# Fitting a minibinder to an acidic patch on AaaT

A lysine stands out on one strand of the L-amino acid N-acetyltransferase AaaT, a positive charge in a patch rich in glutamate and aspartate. This patch is the site for a 79-residue minibinder. Every structure and effect here is computed, reflecting how a model rates the interface rather than any measurement.

Target sequence: MEIIVRPTTVEDAAALVEIYSQPKAQRETLQLPKPSLAMWVDRLSNMPTGVYSYVAEIDGKVVGNIGFHHSQRPRTSHTASFGIGVHDEFHGLGVGSALISTVTELADNWLNVRRIQIEVNTDNEAAIGLYKKHGFEIEGELVDASFRDGEFINTYSLARINKPKN

Starting binder: SFDFTGLNEEERKKKIRKIFLMTKIAVNILIDPVWDAAYHLGKALGKEKEGRKIIKEIAKVRKAILKALDELEEKALKL

A model of the two together, with the target as the first chain:
């Protein structure tokens, strides 16, 4: 199956509701459960400077999303972060890799981002493996950094450093 | 609502854009279950190749409807 990545439009709001309503997505992202269509329409209509959103499609169905946040603070404008969600039914098909590759290309070659930093729940082995494949390394473990289903859990802090070319 | 009475040009255009946005969202809400059914049935029956053919036709229909709505929106904004 061919994966097409493109910028998110407001018309994608219902697909994002579906993606972030999936059981695994609710457990493994920082999105709140039971997202609303109105919330996503508003968010996509009012994206701040430095926010870049992309969706991944398989044969016209939107199955993944990445929100890339480029720091607009003068002393940290070389940094960024992202959140990513892939519809539970479409894991293991390369969707996450396609989305991450899109934002690392943007970061490295267009935004001059040196450091991309993210957090991941320590028990999310699939996501950790995916991030390591894309050059992310664990920099630390944050105690009780996330709250999920009534329990505090640790997260890993990961970063991808784009070294300067000679 | 389709009531354009008393609106200035900017208010009229804003209302038109909102109507078309909600219509395009509704198209995706209606088509996605049909796409899902073809995908899951193809997998359950071991007929993924046949299911993919149906999915590609559904994708063509979705694209055609959304394109037609974009064209109608463009015309409506010019009136």
């Amino acid at each position: 199956m061919e994966i097409i990545v493109r910028p998110t439009t407001v018309e994608d709001a219902a697909a994002l509701v579906e993606i972030y309503s999936q059981p695994k997505a609710q457990r493994e992202t920082l999105q709140l459960p039971k997202p609303s269509l109105a919330m996503w329409v508003d968010r996509l209509s009012n994206m701040p400077t430095g926010v870049y959103s992309y969706v991944a499609e398989i044969d016209g169905k939107v199955v993944g999303n990445i929100g890339f946040h480029h720091s607009q603070r003068p002393r940290t404008s070389h940094t960024a972060s992202f959140g990513i969600g892939v519809h539970d039914e479409f894991h293991g098909l390369g969707v996450g890799s396609a989305l991450i590759s899109t934002v690392t290309e943007l970061a490295d070659n267009w935004l001059n981002v040196r450091r991309i930093q993210i957090e991941v729940n320590t028990d999310n082995e699939a996501a950790i493996g995916l991030y390591k494949k894309h050059g992310f390394e664990i920099e630390g473990e944050l105690v009780d950094a996330s709250f999920r289903d009534g329990e505090f859990i640790n997260t890993y802090s990961l970063a991808r450093i784009n070294k300067p070319k000679n | 609502s389709f009531d354009f009475t008393g609106l200035n040009e900017e208010e009229r255009k804003k209302k038109i854009r909102k109507i078309f946005l909600m219509t395009k969202i509704a198209v995706n809400i209606l088509i996605d279950p049909v796409w899902d059914a073809a995908y899951h049935l193809g997998k359950a029956l071991g007929k993924e190749k046949e299911g993919r053919k149906i999915i590609k036709e559904i994708a063509k229909v979705r694209k055609a409807i959304l394109k037609a709505l974009d064209e109608l929106e463009e015309k409506a904004l010019k009136l």

Initially, the binder's first helix sets L21, K24 and I25 against target E11, pairs D36 with target K61, and rests W35 and Y39 on target F90. Its second helix meets the target loop containing D59 and G60.

## Along the first helix

What happens when N28→K, P33→K, W35→Q and Y39→R enter the first helix together? The variant is a far better predicted binder, and all four changes carry forward. K28 forms a salt bridge with target E11, which asparagine only grazed. R39 keeps tyrosine's contact with target F90 and adds a salt bridge to target E89. Q35 gives up tryptophan's packing but retains its hydrogen bond to the target D59 backbone, while position 33 makes no lasting contact either way. Elsewhere, binder D32 gains a salt bridge to target K61. Added positive charge plausibly suits this acidic surface, though this variant cannot single out any one change.

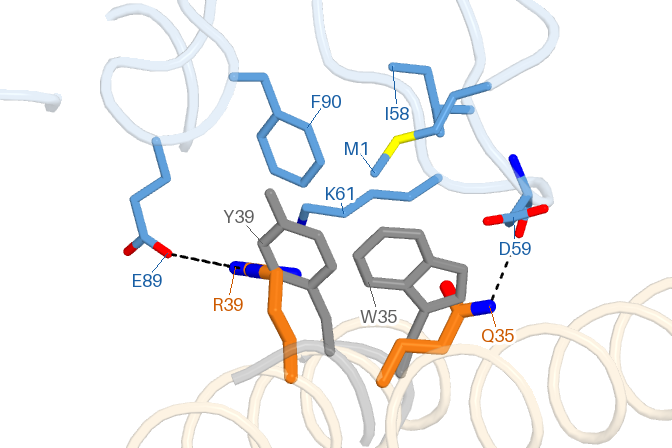
W35→Q and Y39→R, with old side chains in gray, new ones in orange, and target residues including D59, K61, E89 and F90 in blue. Only one of the repeated predictions is pictured each time, with dashes for its possible hydrogen bonds; some don't hold up in repeat predictions, and the text doesn't count them.

How does K28→G fare? It scores below the best design so far, so lysine stays. Glycine loses the packing and salt bridge with target E11. It also tends to destabilize helices, so the cost could come from either the lost contacts or a looser backbone.

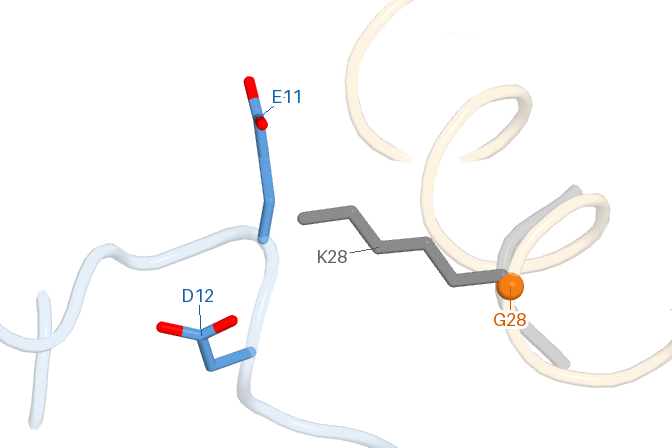
K28→G beside target E11 and D12.

## Around target D59, G60 and K61

What does R62→Y do on the second helix? It makes a far poorer predicted binder and is dropped. Arginine lies against target G60, whereas tyrosine only brushes target E11 in a shifted pose that also takes binder L21 and I25 off E11. This suggests that R62 helps position the whole binder.

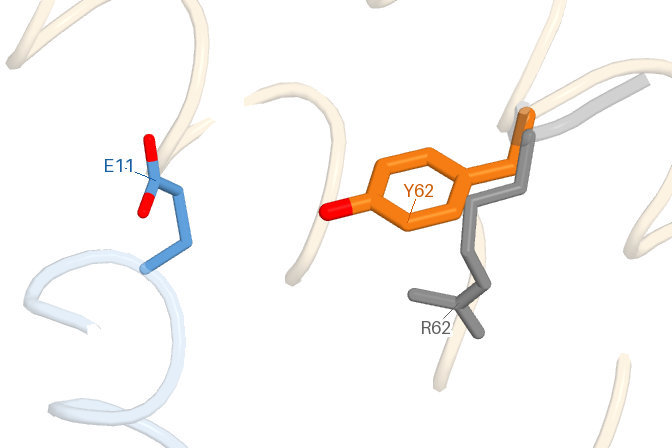
R62→Y near target E11, with the old binder laid onto the new pose.

And if R62→Y comes with K24→H, D32→Q and D36→N? This variant scores far below the best design so far, and the model cannot place it reliably. The first-helix changes remove charges that paired with target E11 and K61. That may hurt, but R62→Y causes a large drop even alone.

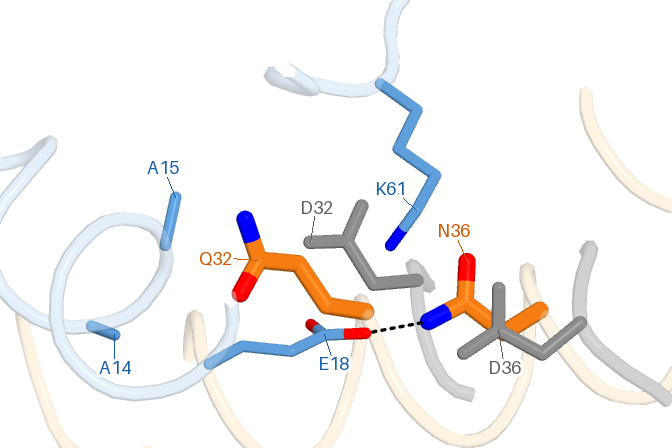
D32→Q and D36→N with target A14, A15, E18 and K61.

What about K24→R, D36→E, H40→N and R52→Q? Predicted binding is far poorer, the pose is uncertain, and none is kept. Previously, binder H40 hydrogen-bonded to target E89 and binder R52 touched target M1. Positions 24 and 36 keep their charges but change their reach, which might disturb their salt bridges. These effects cannot be separated here.

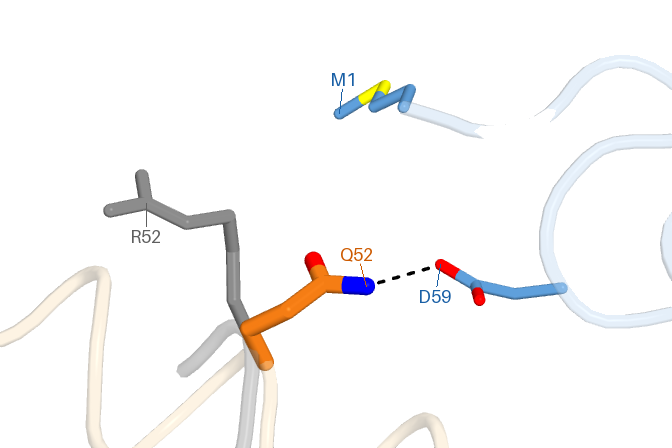
R52→Q near target M1 and D59.

## On and off the contact face

Does I31→L, in the first helix, make a difference? It scores above the best design so far and is carried forward. Neither side chain stays in touch with the target, so contacts do not explain the gain. Leucine's greater preference for helices is one possible reason.

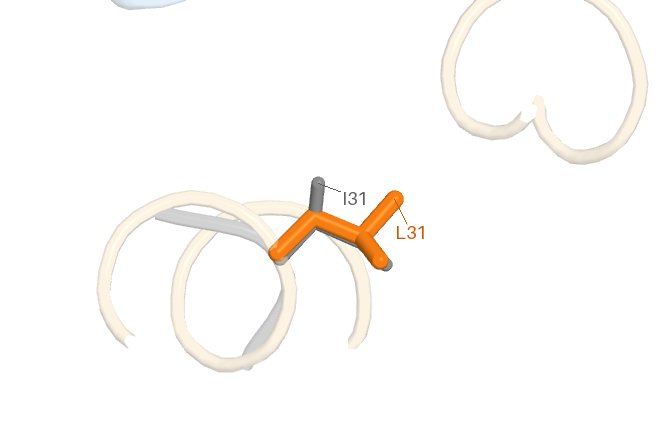
I31→L, with no target residue close enough to draw.

What follows from the charge reversal R62→E? The result is a far poorer predicted binder with no dependable pose, so arginine remains. In the best design so far, R62 rests against target G60 and hydrogen-bonds to its backbone. Glutamate cannot donate that bond, and its negative charge may be unwelcome near target D59.

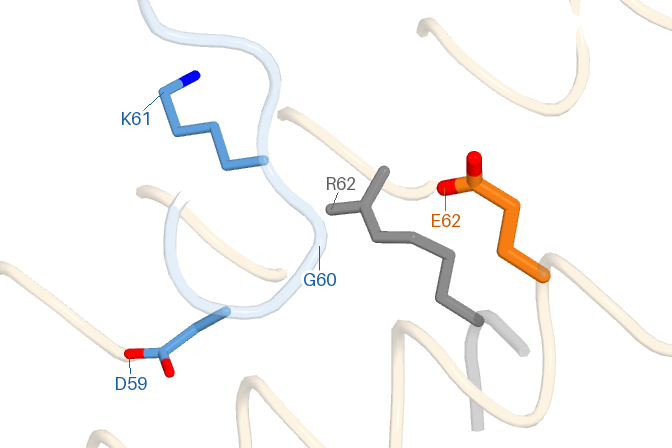
R62→E beside target D59, G60 and K61.

How do L21→K, K28→T, R39→K and A59→I work together? They score far below the best design so far, and the binder's placement becomes unclear. L21 had covered target V10 and E11, K28 and R39 had formed salt bridges, and A59 had sat against target D59. A charge beside the valine or extra bulk against the loop could be responsible, but neither is isolated.

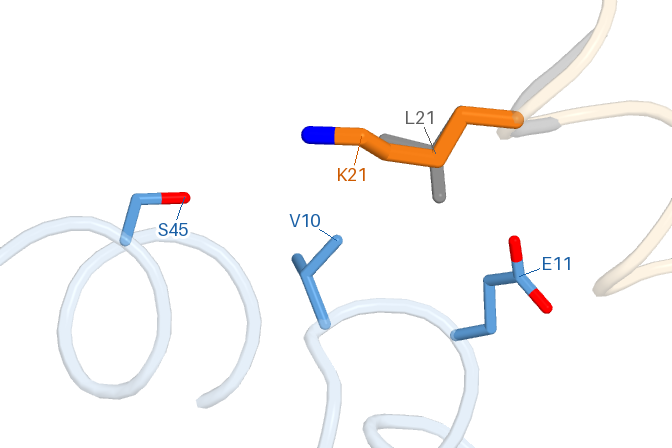
L21→K with target V10, E11 and S45, the variant laid onto the earlier design's pose.

What is the effect of A26→G? The variant is a poorer predicted binder, and alanine stays. Neither residue makes a lasting target contact, so the interface offers no explanation. As at position 28, glycine may loosen the first helix.

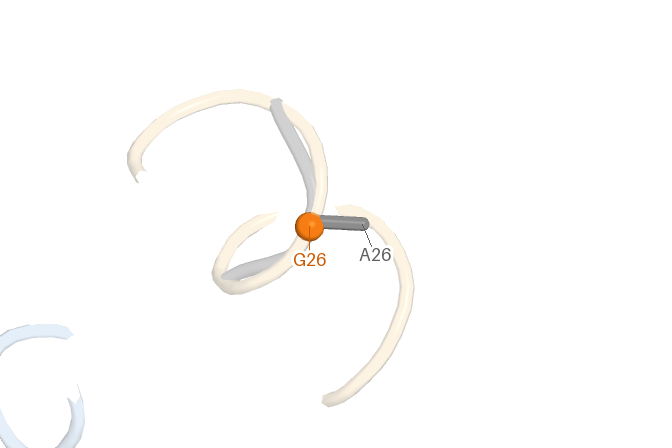
A26→G, with no target residue within drawing distance.

## Across both helices

Where do L21→V, K24→Y, D32→W and R62→Y lead? They give a far poorer predicted binder whose pose is unresolved. The set shortens the side chain against target V10 and removes charged partners of target E11 and K61. It also includes R62→Y, so it says little about the other three changes individually.

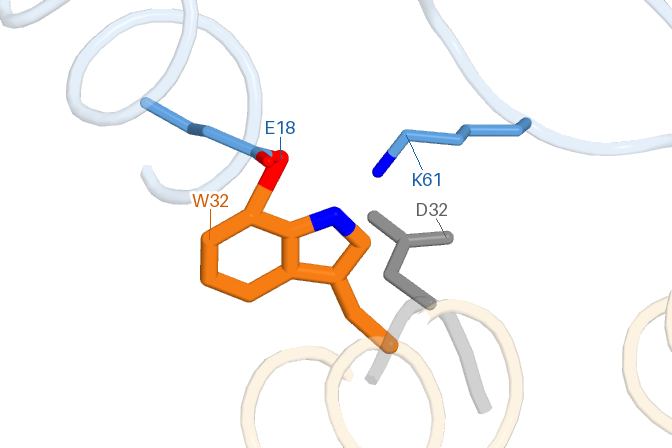
D32→W near target E18 and K61.

How does the set D32→Q, D36→I, I55→N and R62→N compare? It scores far below the best design so far, again without a trustworthy pose. Target K61 loses its acidic partners on the first helix, while the second helix loses the isoleucine against target D59 and the arginine against target G60. Disturbing these neighboring contacts together probably leaves too little to hold the binder in place.

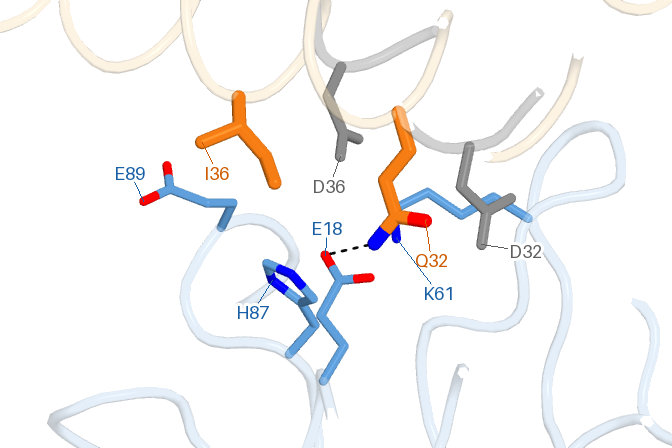
D32→Q and D36→I with target E18, K61, H87 and E89.

What does I65→V do in the second helix? The score is about the same, and isoleucine is retained. Neither residue consistently reaches the target, which fits the tolerance for a slightly smaller side chain.

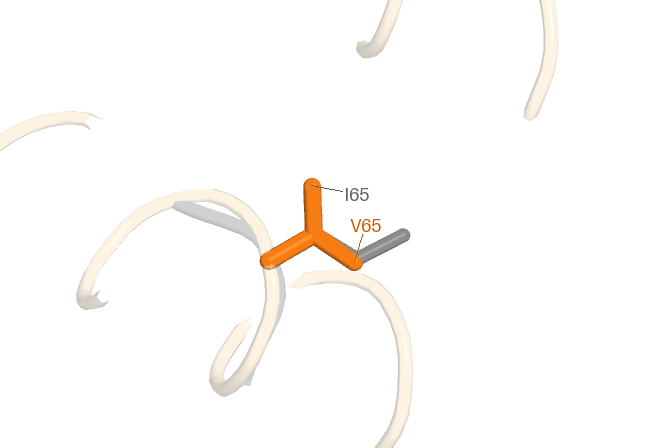
I65→V, with no target residue near enough to show.

## Facing target E11, K61 and F90

What happens when Q35→W restores the starting residue? The variant scores below the best design so far, so glutamine stays. Tryptophan keeps the hydrogen bond to the target D59 backbone and adds packing against target I58, K61 and F90. However, binder D32 loses its salt bridge with target K61, and binder H40 no longer leans on target E89. The large ring seems to disrupt neighboring contacts worth more than those it adds.

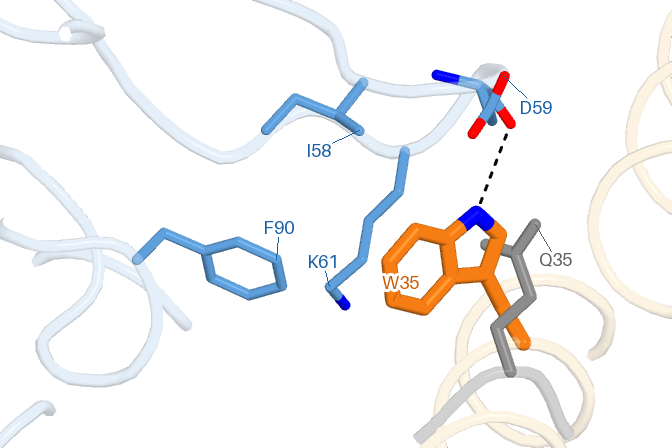
Q35→W among target I58, D59, K61 and F90.

And when K28→N does the same at its position? Predicted binding is essentially unchanged, and lysine is kept. Asparagine only skims target E11, giving up salt bridges to target E11 and D12 but also removing a positive charge near target R6. Those effects may cancel. The earlier cost of glycine therefore looks more like a helix effect than the loss of a salt bridge.

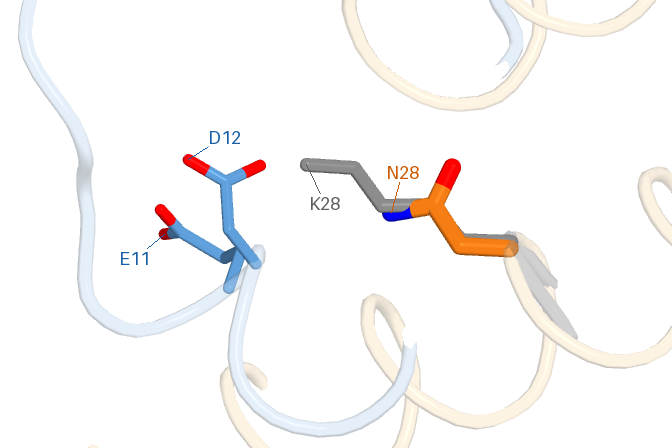
K28→N beside target E11 and D12.

How does R39→F fare? It is a poorer predicted binder and is set aside. Arginine pairs with target E89 and lies along target F90, but phenylalanine holds neither contact, and binder H40 also loses its packing with E89. A long side chain with a positive tip appears to fit this loop better than a plain aromatic ring.

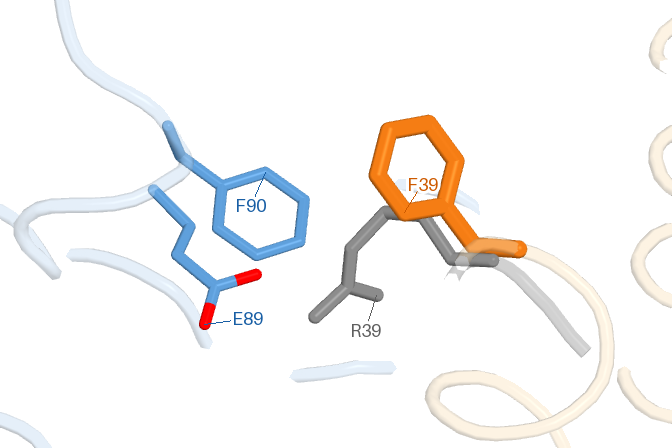
R39→F near target E89 and F90.

What comes of I25→F, D32→P, Q35→M and I55→L? The variant scores far below the best design so far, with no reliable placement. The replaced residues had contacted target E11, K61 and D59. Proline is a reasonable suspect because it removes a partner of K61 and tends to break helices, though the other changes may contribute.

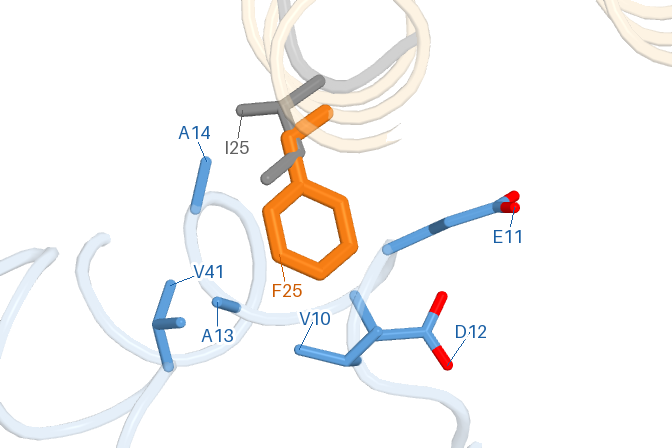
I25→F with target V10 through A14 and V41, the variant laid onto the earlier design's pose.

What about L21→R, M22→L, K24→D and D32→W? This is a far poorer predicted binder, and it adopts a different pose. R21 hydrogen-bonds to the backbone of target E89 and H91, whereas leucine had covered target V10 and E11. L22 meets target M1, D24 has no steady partner, and W32 touches target K61 without a salt bridge. The new contacts apparently do not make up for the lost ones.

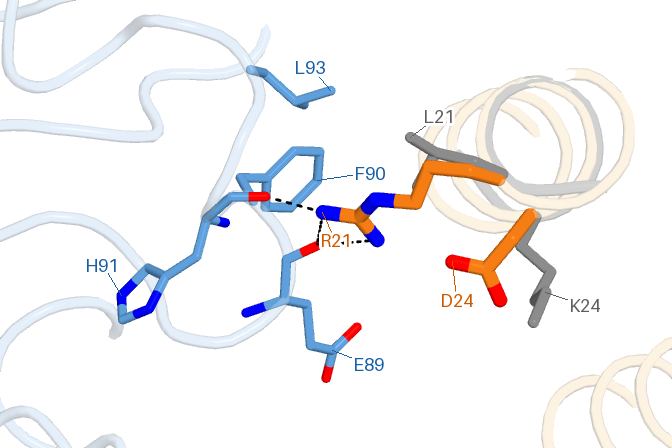
L21→R and K24→D with target E89, F90, H91 and L93, the old binder laid onto the new pose.

What does D32→L do alone? It scores far below the best design so far, and the model no longer settles on a pose. Aspartate had both packed and formed a salt bridge with target K61. Leucine has a similar branched shape but no charge, suggesting that the pairing matters despite the nearby negative charge of target E18.

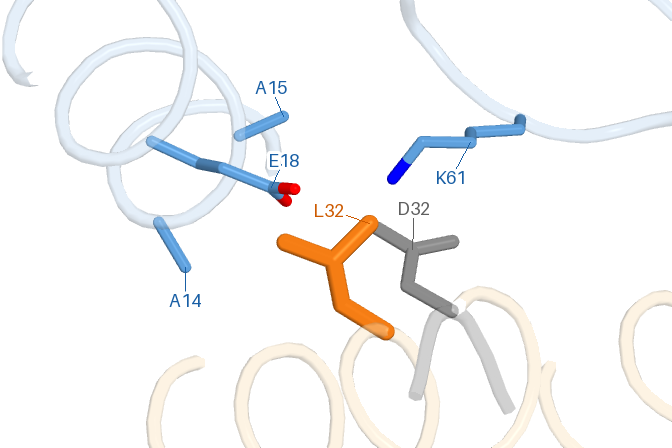
D32→L with target A14, A15, E18 and K61.

## The whole interface

The best design overall carries N28→K, I31→L, P33→K, W35→Q and Y39→R. It is a far better predicted binder than the start, with a confidently modelled interface.

Final binder: SFDFTGLNEEERKKKIRKIFLMTKIAVKILLDKVQDAARHLGKALGKEKEGRKIIKEIAKVRKAILKALDELEEKALKL

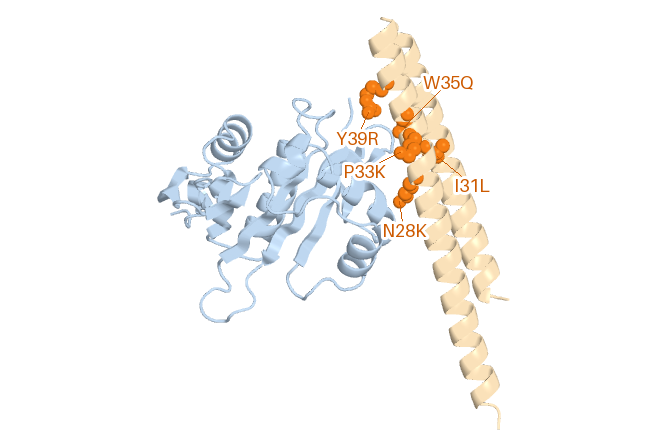
The final complex, with the target in pale blue, the binder in pale orange and side chains that differ from the start as orange spheres.

The predictions favor a binder that holds the target's D59 to K61 stretch with both helices. The clearest preferences are aspartate at binder position 32, paired with target K61, and arginine at 62, against the backbone of target G60. Every single change tried at either position causes a large drop. Arginine at 39 suits target E89 and F90, while glutamine at 35 reaches the target D59 backbone without tryptophan's bulk.

Binder L21, K24 and I25 provide nonpolar packing and a positive charge around target E11, and binder D36 also pairs with target K61, although none of these is tested alone. Position 28 accepts lysine or asparagine, and leucine is favored over isoleucine at 31. The predictions argue against glycine at 26 or 28, tryptophan at 35, phenylalanine at 39 and, above all, giving up D32 or R62.